Fitting a nanobody to a Tritonibacter mobilis sulfotransferase

The surface this nanobody covers is a group of helices and the loops beside them, on an Stf0 family sulfotransferase from Tritonibacter mobilis. It mixes hydrophobic side chains with acidic and basic ones. Structures and outcomes here are all computed, so any change in binding is a prediction rather than a measurement.

The target sequence: MGFTNRSGSNLLAAYLRACPPLAGFGEDLNPSSIRARTRAMNSQSLPDFLRDISARSADKAVVGFKTSFEQLRMLYRNNIPAMYTDGVKLIEIRREDLVAQAISYQIALQTGAWSSRIKTSSHPDPVCDPEALHSIIQGLTAAQTRMDILVERHLVDRLIVRYEDLVLEPDEILQKIGQFLGFDARDWKAERPPLERQANSTNDAFRAAFRRYLRQQAPD

The starting nanobody: EVQLQASGGGFVQPGGSLRLSCAASGSTSNLFIVGWFRQAPGKEREFVSAIFLDKTGRSYYADSVKGRFTISRDNSKNTVYLQMNSLRAEDTATYYCAPLTPDVDPDEYDYWGQGTQVTVSS

Here is the predicted structure of the unmutated complex.
């Protein structure tokens, strides 16, 4: 699963972990342990690591991982996907509302609330910084472009999932993912994960401030 | 492919100062924000500070370090610094620098490296 920061990747991972034929996608995999083993063991140990995970999940049809762009790029550079004749598939989550994504990112910068797993200081009043929002949006667009180029370069079998659709119609999204993975997934249902939300209700005020900034800044 | 290396940790008495360095190498063209994080043994990783590497130079601080720590950059050396003043025992941790670009998730821990140890002890 490929993603950009604040795209809803953790929500999608939680839904996928609840699917009976699937394994991985989070807490069954220790990220620090995977990273240490991958770097310490090079390409010889990465295939062994993936084989060990598959053996632990022998009652599962598919094993998945969350991956950053850089991890995915390193996998393709080392020709790891070619070792799997059953195929490797990429599920990429994107948030179409990049302004909302950038606002979430800016709030995380000011509050330190990057995830439920990173300790935060309380910050009672985050402040909109429209110049920073503009820069964040440009960075998000560039990150999506890098993924598109990687997919084209390596002929990656990819499904793009919209965060907005995942929120509104999670059953349909899971059914699409199951069909993409080769299952008869017409009866798949999303189960509400026991996750704490990081949502902030200040997004409307920040969006209004950003619109004012753009209208004052730009003759086109 | 960006590589961030934290250094400059050490032992210091309460009230002392240290300056940490985060040297960037490799593909830095997408390096947009650098963040400092810390983790004490048996504790969760905690956000410390972040700086934008664009023309704005915006900086952010956790409340626990605001007024005591200063983040800065030297673009000519591709290096970010964390000046830590008025150090306290609770600042004892391993300090990490990481890219906070849109394609990096801090929860994945893939870019944290070894970090640099800061020990504040009487």

Residues are numbered sequentially along each chain, not by an antibody scheme. The binder starts with all three of its CDR loops and part of its framework against the target. Each round mutates the working design, the best so far, and is judged against it.

Round 1. Problem: What does N30→D do in the binder's CDR1? Solution: The two designs are about level by the score, so N30 stays. Asparagine lies against the target's R146 and hydrogen bonds to it, while aspartate forms a salt bridge with the same arginine. Trading one polar link for another, perhaps with a higher cost of shedding water, seems to bring little net gain.

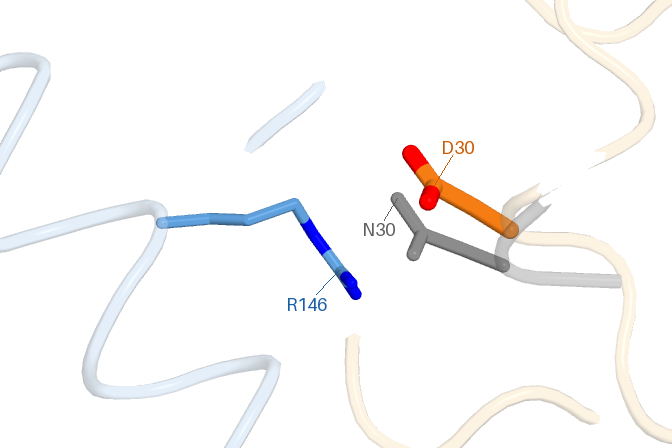
N30→D beside the target's R146, with the old side chain gray, the new one orange and target residues blue. Dashes in these pictures mark polar contacts in a single prediction; a bond that most other predictions lack is treated as absent in the text.

Round 2. Problem: How does R58→K fare in CDR2? Solution: Lysine is superior by the score and joins the working design. Arginine forms salt bridges with the target's D129 and E131 but packs only against D129. Lysine keeps both bridges and also rests against E131 and A132. Its slimmer tip probably settles more closely into this acidic patch.

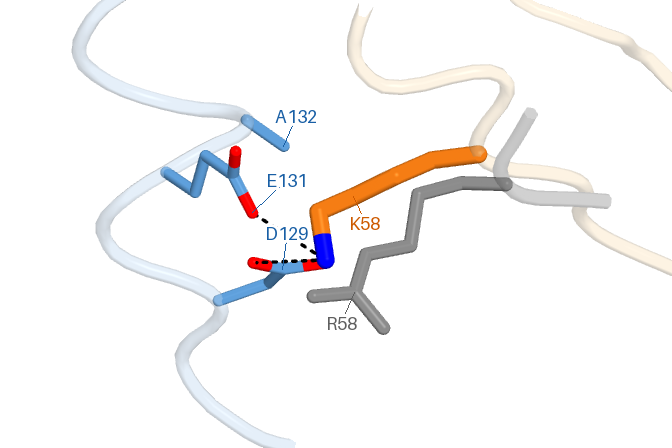
R58→K with the target's D129, E131 and A132.

Round 3. Problem: What follows from F32→L in CDR1? Solution: By the score it is roughly a tie, and F32 remains. The phenylalanine ring leans on the target's S135, whereas leucine only grazes S135 and G139. Since looser contact costs so little, the ring probably contributes modestly.

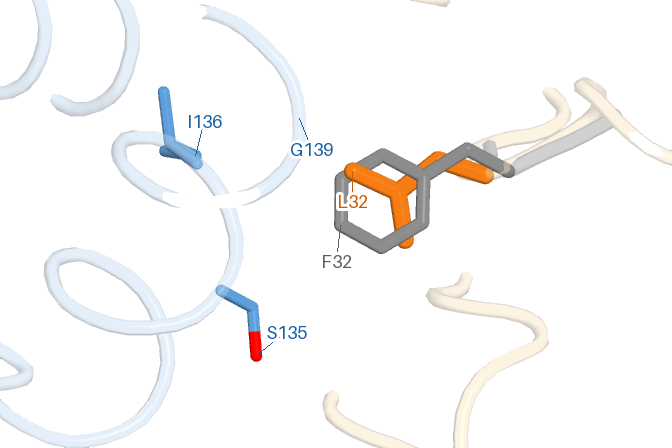
F32→L with the target's S135, I136 and G139.

Round 4. Problem: How does CDR3 respond to L100→F? Solution: The mutant is inferior by the score and is set aside. Leucine packs against the target's W114 while its backbone hydrogen bonds to Y105. Phenylalanine touches both W114 and the target's L109, but the backbone bond is lost, as is one from the binder's E1 to the target's E70. The rigid ring may fit only by nudging the loop out of place.

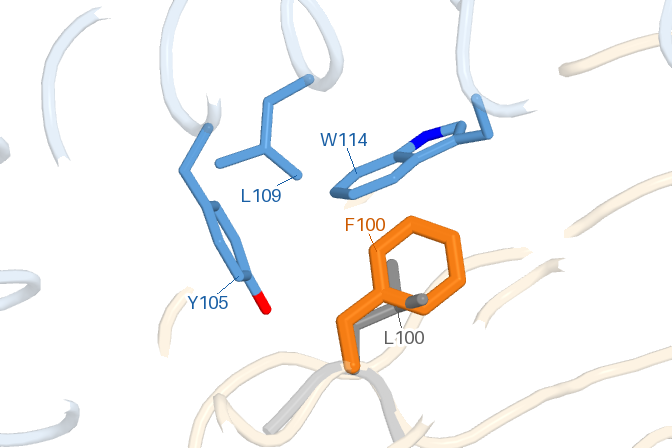
L100→F with the target's Y105, L109 and W114.

Round 5. Problem: What about L100→M at the same position? Solution: This mutation is superior by the score and is carried forward. Methionine reaches the target's L109 and W114, as phenylalanine does, yet keeps the backbone bond to Y105. A flexible, unbranched chain plausibly fills the space without straining the loop. The binder's P102, P106 and D107 gain contacts with the target's Y105, S115 and S116 respectively, although its E1, I33 and F37 each lose one.

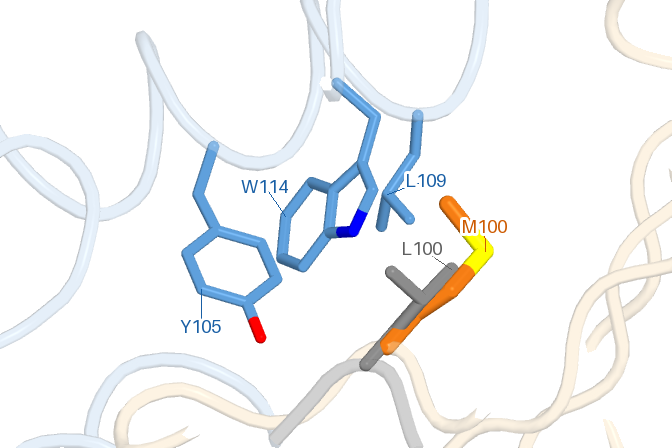
L100→M with the target's Y105, L109 and W114.

Round 6. Problem: What happens with D110→F, further along CDR3? Solution: The score rates it inferior, so D110 stays. Aspartate rests on the target's P31, and phenylalanine instead meets I34, Q71 and M74. That looks like reasonable company for a ring, but the binder's M100 loses the target's L109, D107 loses its bond to the S116 backbone, and framework R45 ends up near the target's like-charged R35. These side effects may outweigh the new packing.

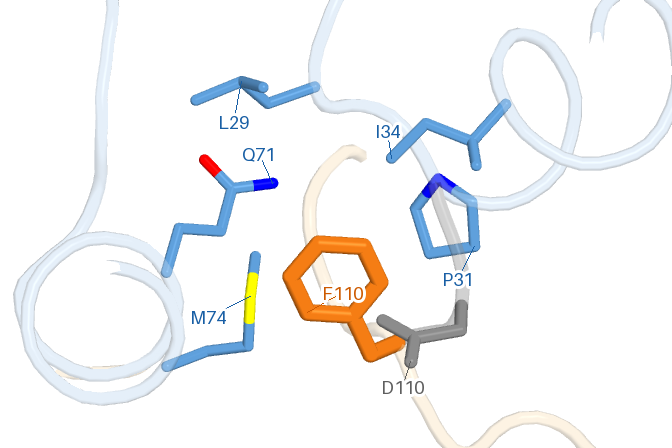
D110→F, with the old binder laid onto the new pose, near the target's L29, P31, I34, Q71 and M74.

Round 7. Problem: Where does P102→I in CDR3 leave the design? Solution: It comes out inferior by the score, and proline is kept. Both residues pack against the target's Y105 and L140 and make a backbone-to-backbone hydrogen bond with N5. Isoleucine even adds G139. Further along the loop, however, the binder's E108 gains a salt bridge while D105, P106 and D107 each lose a contact. Proline's constrained backbone may help hold CDR3 in shape.

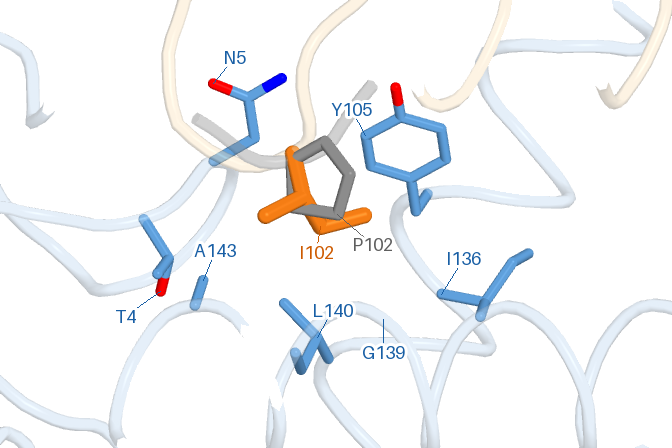
P102→I among the target's T4, N5, Y105, I136, G139, L140 and A143.

Round 8. Problem: What do E108→Q, Y109→F and Y111→R do together in CDR3? Solution: The trio is inferior by the score, and none is adopted. The binder's E108 hydrogen bonds to the target's S68 and Q71, whereas glutamine merely lies against E27. Y109 packs on the target's S32, but phenylalanine finds no stable partner. Y111 hydrogen bonds to W114, while arginine only brushes the target's N30 and S32. Lost hydrogen bonds are a plausible cause, though no single mutation can be blamed.

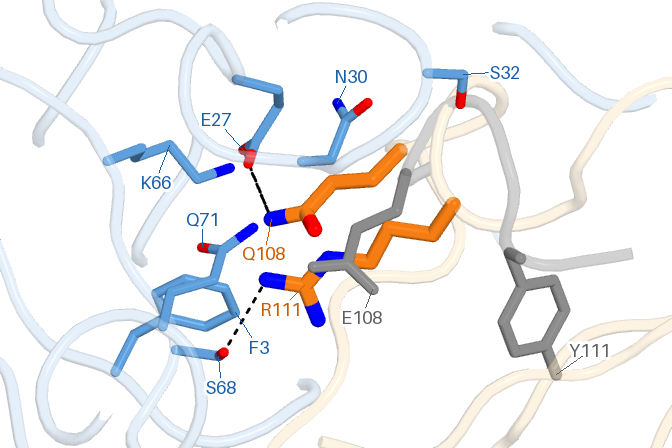
E108→Q and Y111→R with the target's F3, E27, N30, S32, K66, S68 and Q71.

Round 9. Problem: How does D54→Q play out in CDR2? Solution: By the score it is far inferior, and D54 is retained. Aspartate hydrogen bonds to the target's S135. With glutamine, the complex cannot be modelled with confidence, so there are no new contacts to interpret. A short, charged acceptor may suit this serine better than a longer, neutral amide.

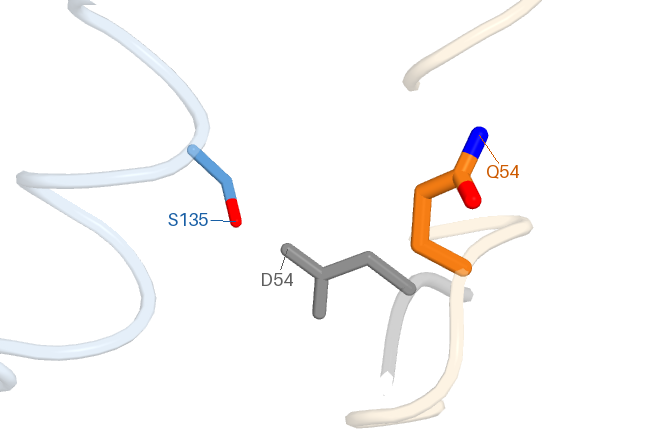
D54→Q beside the target's S135.

Round 10. Problem: What is the effect of M100→S in CDR3? Solution: Serine is inferior by the score, and by a wide margin, so methionine stays. The backbone bond to the target's Y105 survives, but the packing against L109 and W114 disappears. The binder shifts, and its D107 lets go of the target's S116. Together with the earlier variants, this suggests that the position needs hydrophobic bulk in an adaptable shape.

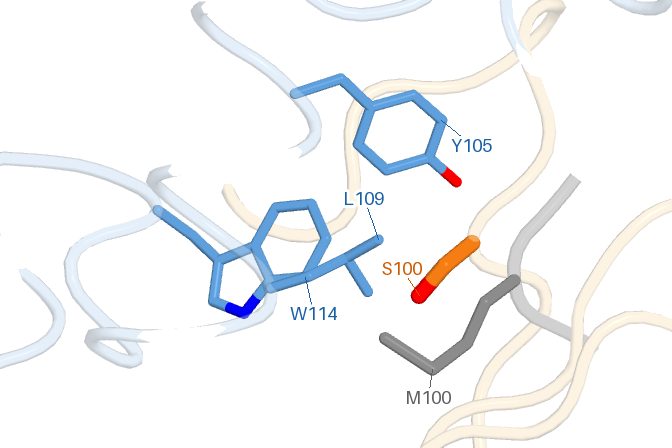
M100→S with the target's Y105, L109 and W114.

Round 11. Problem: What comes of T56→S in CDR2? Solution: The result is far inferior by the score, leaving the working design unchanged. Threonine packs against the target's E131, which serine scarcely reaches. The missing methyl group may supply that packing or steady the loop, but so small a change in contacts does not explain so large a drop.

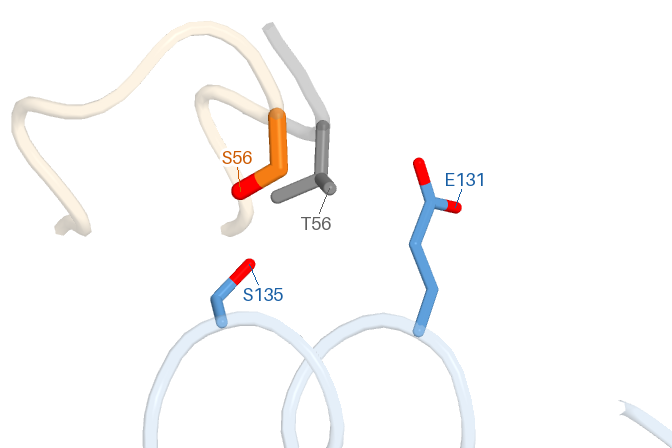
T56→S with the target's E131 and S135.

Round 12. Problem: How does the design take D107→Q in CDR3? Solution: Glutamine proves inferior by the score and is dropped. Aspartate, despite sitting near the target's acidic E27, hydrogen bonds to S115 and S116, and its backbone bonds to R117. Glutamine holds no lasting contact, and the binder's neighbouring E108 loses its bonds to the target's S68 and Q71. In this pose, the short carboxylate appears to pin CDR3 to the target's serine-bearing loop.

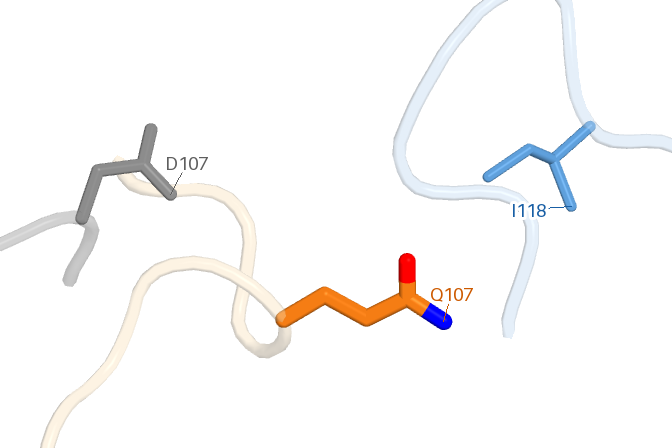
D107→Q, with the old binder laid onto the new pose, near the target's I118.

Round 13. Problem: What do D103→G, V104→E and Y109→D do as a set in CDR3? Solution: The set is superior by the score, and all three enter the working design. Glycine gives up aspartate's salt bridge to the target's R146 and its packing on F69 and A143. Where valine hardly touches the target's N5, glutamate packs against S68 and hydrogen bonds to the F69 backbone. The binder's D109 swaps tyrosine's contact with S32 for a salt bridge to R117 and a backbone bond to the target's N30, though it sits near the acidic D28. The binder's D105 also gains a salt bridge to the target's R6. Glycine may let the loop rearrange to make these polar links, but the credit belongs to the set.

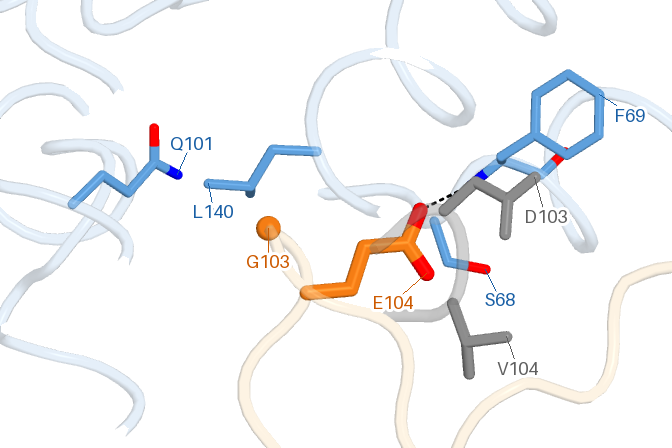
D103→G and V104→E, with the old binder laid onto the new pose, near the target's S68, F69, Q101 and L140.

Round 14. Problem: What happens when F52→L and T56→H in CDR2 accompany M100→R in CDR3? Solution: The score marks the combination as far inferior, and it is discarded. In the working design, F52 covers the target's L109, A132, S135 and I136, T56 rests on E131, and M100 on W114. The mutant yields no reliable pose. A smaller hydrophobe, a bulkier neighbour for E131 or a charge in a nonpolar spot could each hurt, and their effects cannot be separated.

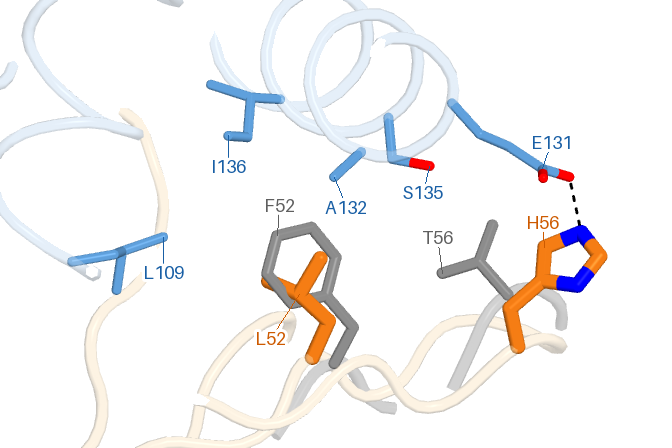
F52→L and T56→H with the target's L109, E131, A132, S135 and I136.

Round 15. Problem: And F52→P on its own? Solution: Proline is far inferior by the score, so F52 stays. Again the prediction finds no dependable placement for the binder. Proline probably cannot span the largely hydrophobic patch from the target's L109 to I136 as the aromatic ring does, and it may also distort the CDR2 backbone.

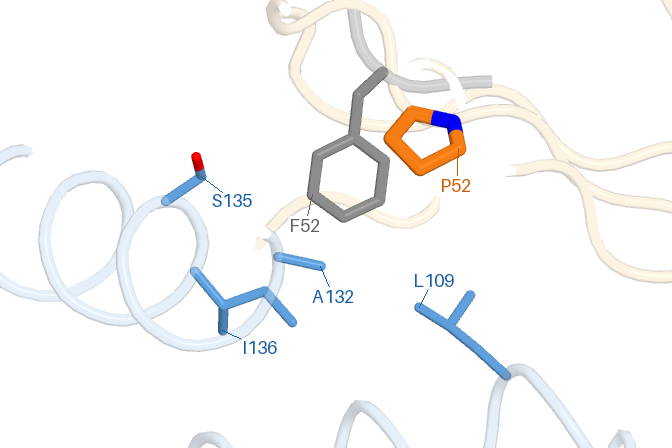
F52→P with the target's L109, A132, S135 and I136.

Round 16. Problem: What does E104→T change in CDR3? Solution: The mutant ranks as inferior by the score, and glutamate is kept. Threonine loses the contact with the target's S68 and the hydrogen bond to the F69 backbone, making a backbone bond to N5 instead. The binder's D105 also loses its salt bridge to R6. Threonine and the original valine are both short and branched, which suggests that glutamate's reach and charge matter here.

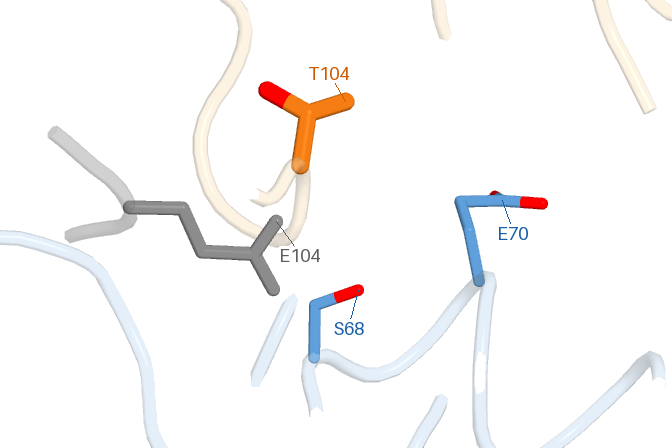
E104→T, with the old binder laid onto the new pose, near the target's S68 and E70.

The best design is the one from round 13, carrying R58→K, L100→M, D103→G, V104→E and Y109→D. It is far superior to the starting nanobody by the score, and its interface is predicted with confidence.

Its sequence: EVQLQASGGGFVQPGGSLRLSCAASGSTSNLFIVGWFRQAPGKEREFVSAIFLDKTGKSYYADSVKGRFTISRDNSKNTVYLQMNSLRAEDTATYYCAPMTPGEDPDEDDYWGQGTQVTVSS

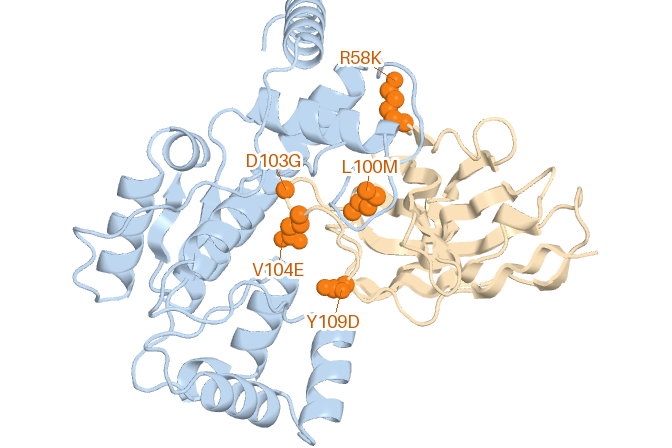
The whole final complex, with the target pale blue, the binder pale orange and side chains that differ from the start as orange spheres.

So what does this target want? The predictions favor hydrophobic cover for its Y105, L109, W114, I136 and L140, supplied by a binder with aromatic F52, flexible M100 and rigid P102, supported by framework F47 and Y60. In CDR2 they favor a short acid at 54 for the target's S135, threonine at 56 against E131, and lysine at 58 to bridge D129 and E131.

In CDR3, they favor a long acid at 104 that reaches the target's F69 backbone, and acids at 105, 108 and 109 facing its R6 and R117. G103 and D109 are supported only as part of a set, and D107 beats glutamine in a pose that precedes that set. Binder positions 30 and 32 tolerate the conservative swaps tried.

The models argue against serine or phenylalanine at 100, proline at 52, isoleucine at 102, phenylalanine at 110, glutamine at 54, and shorter side chains at 56 or 104. Extra local packing is not expected to help when it costs the rest of CDR3 its hold on the target.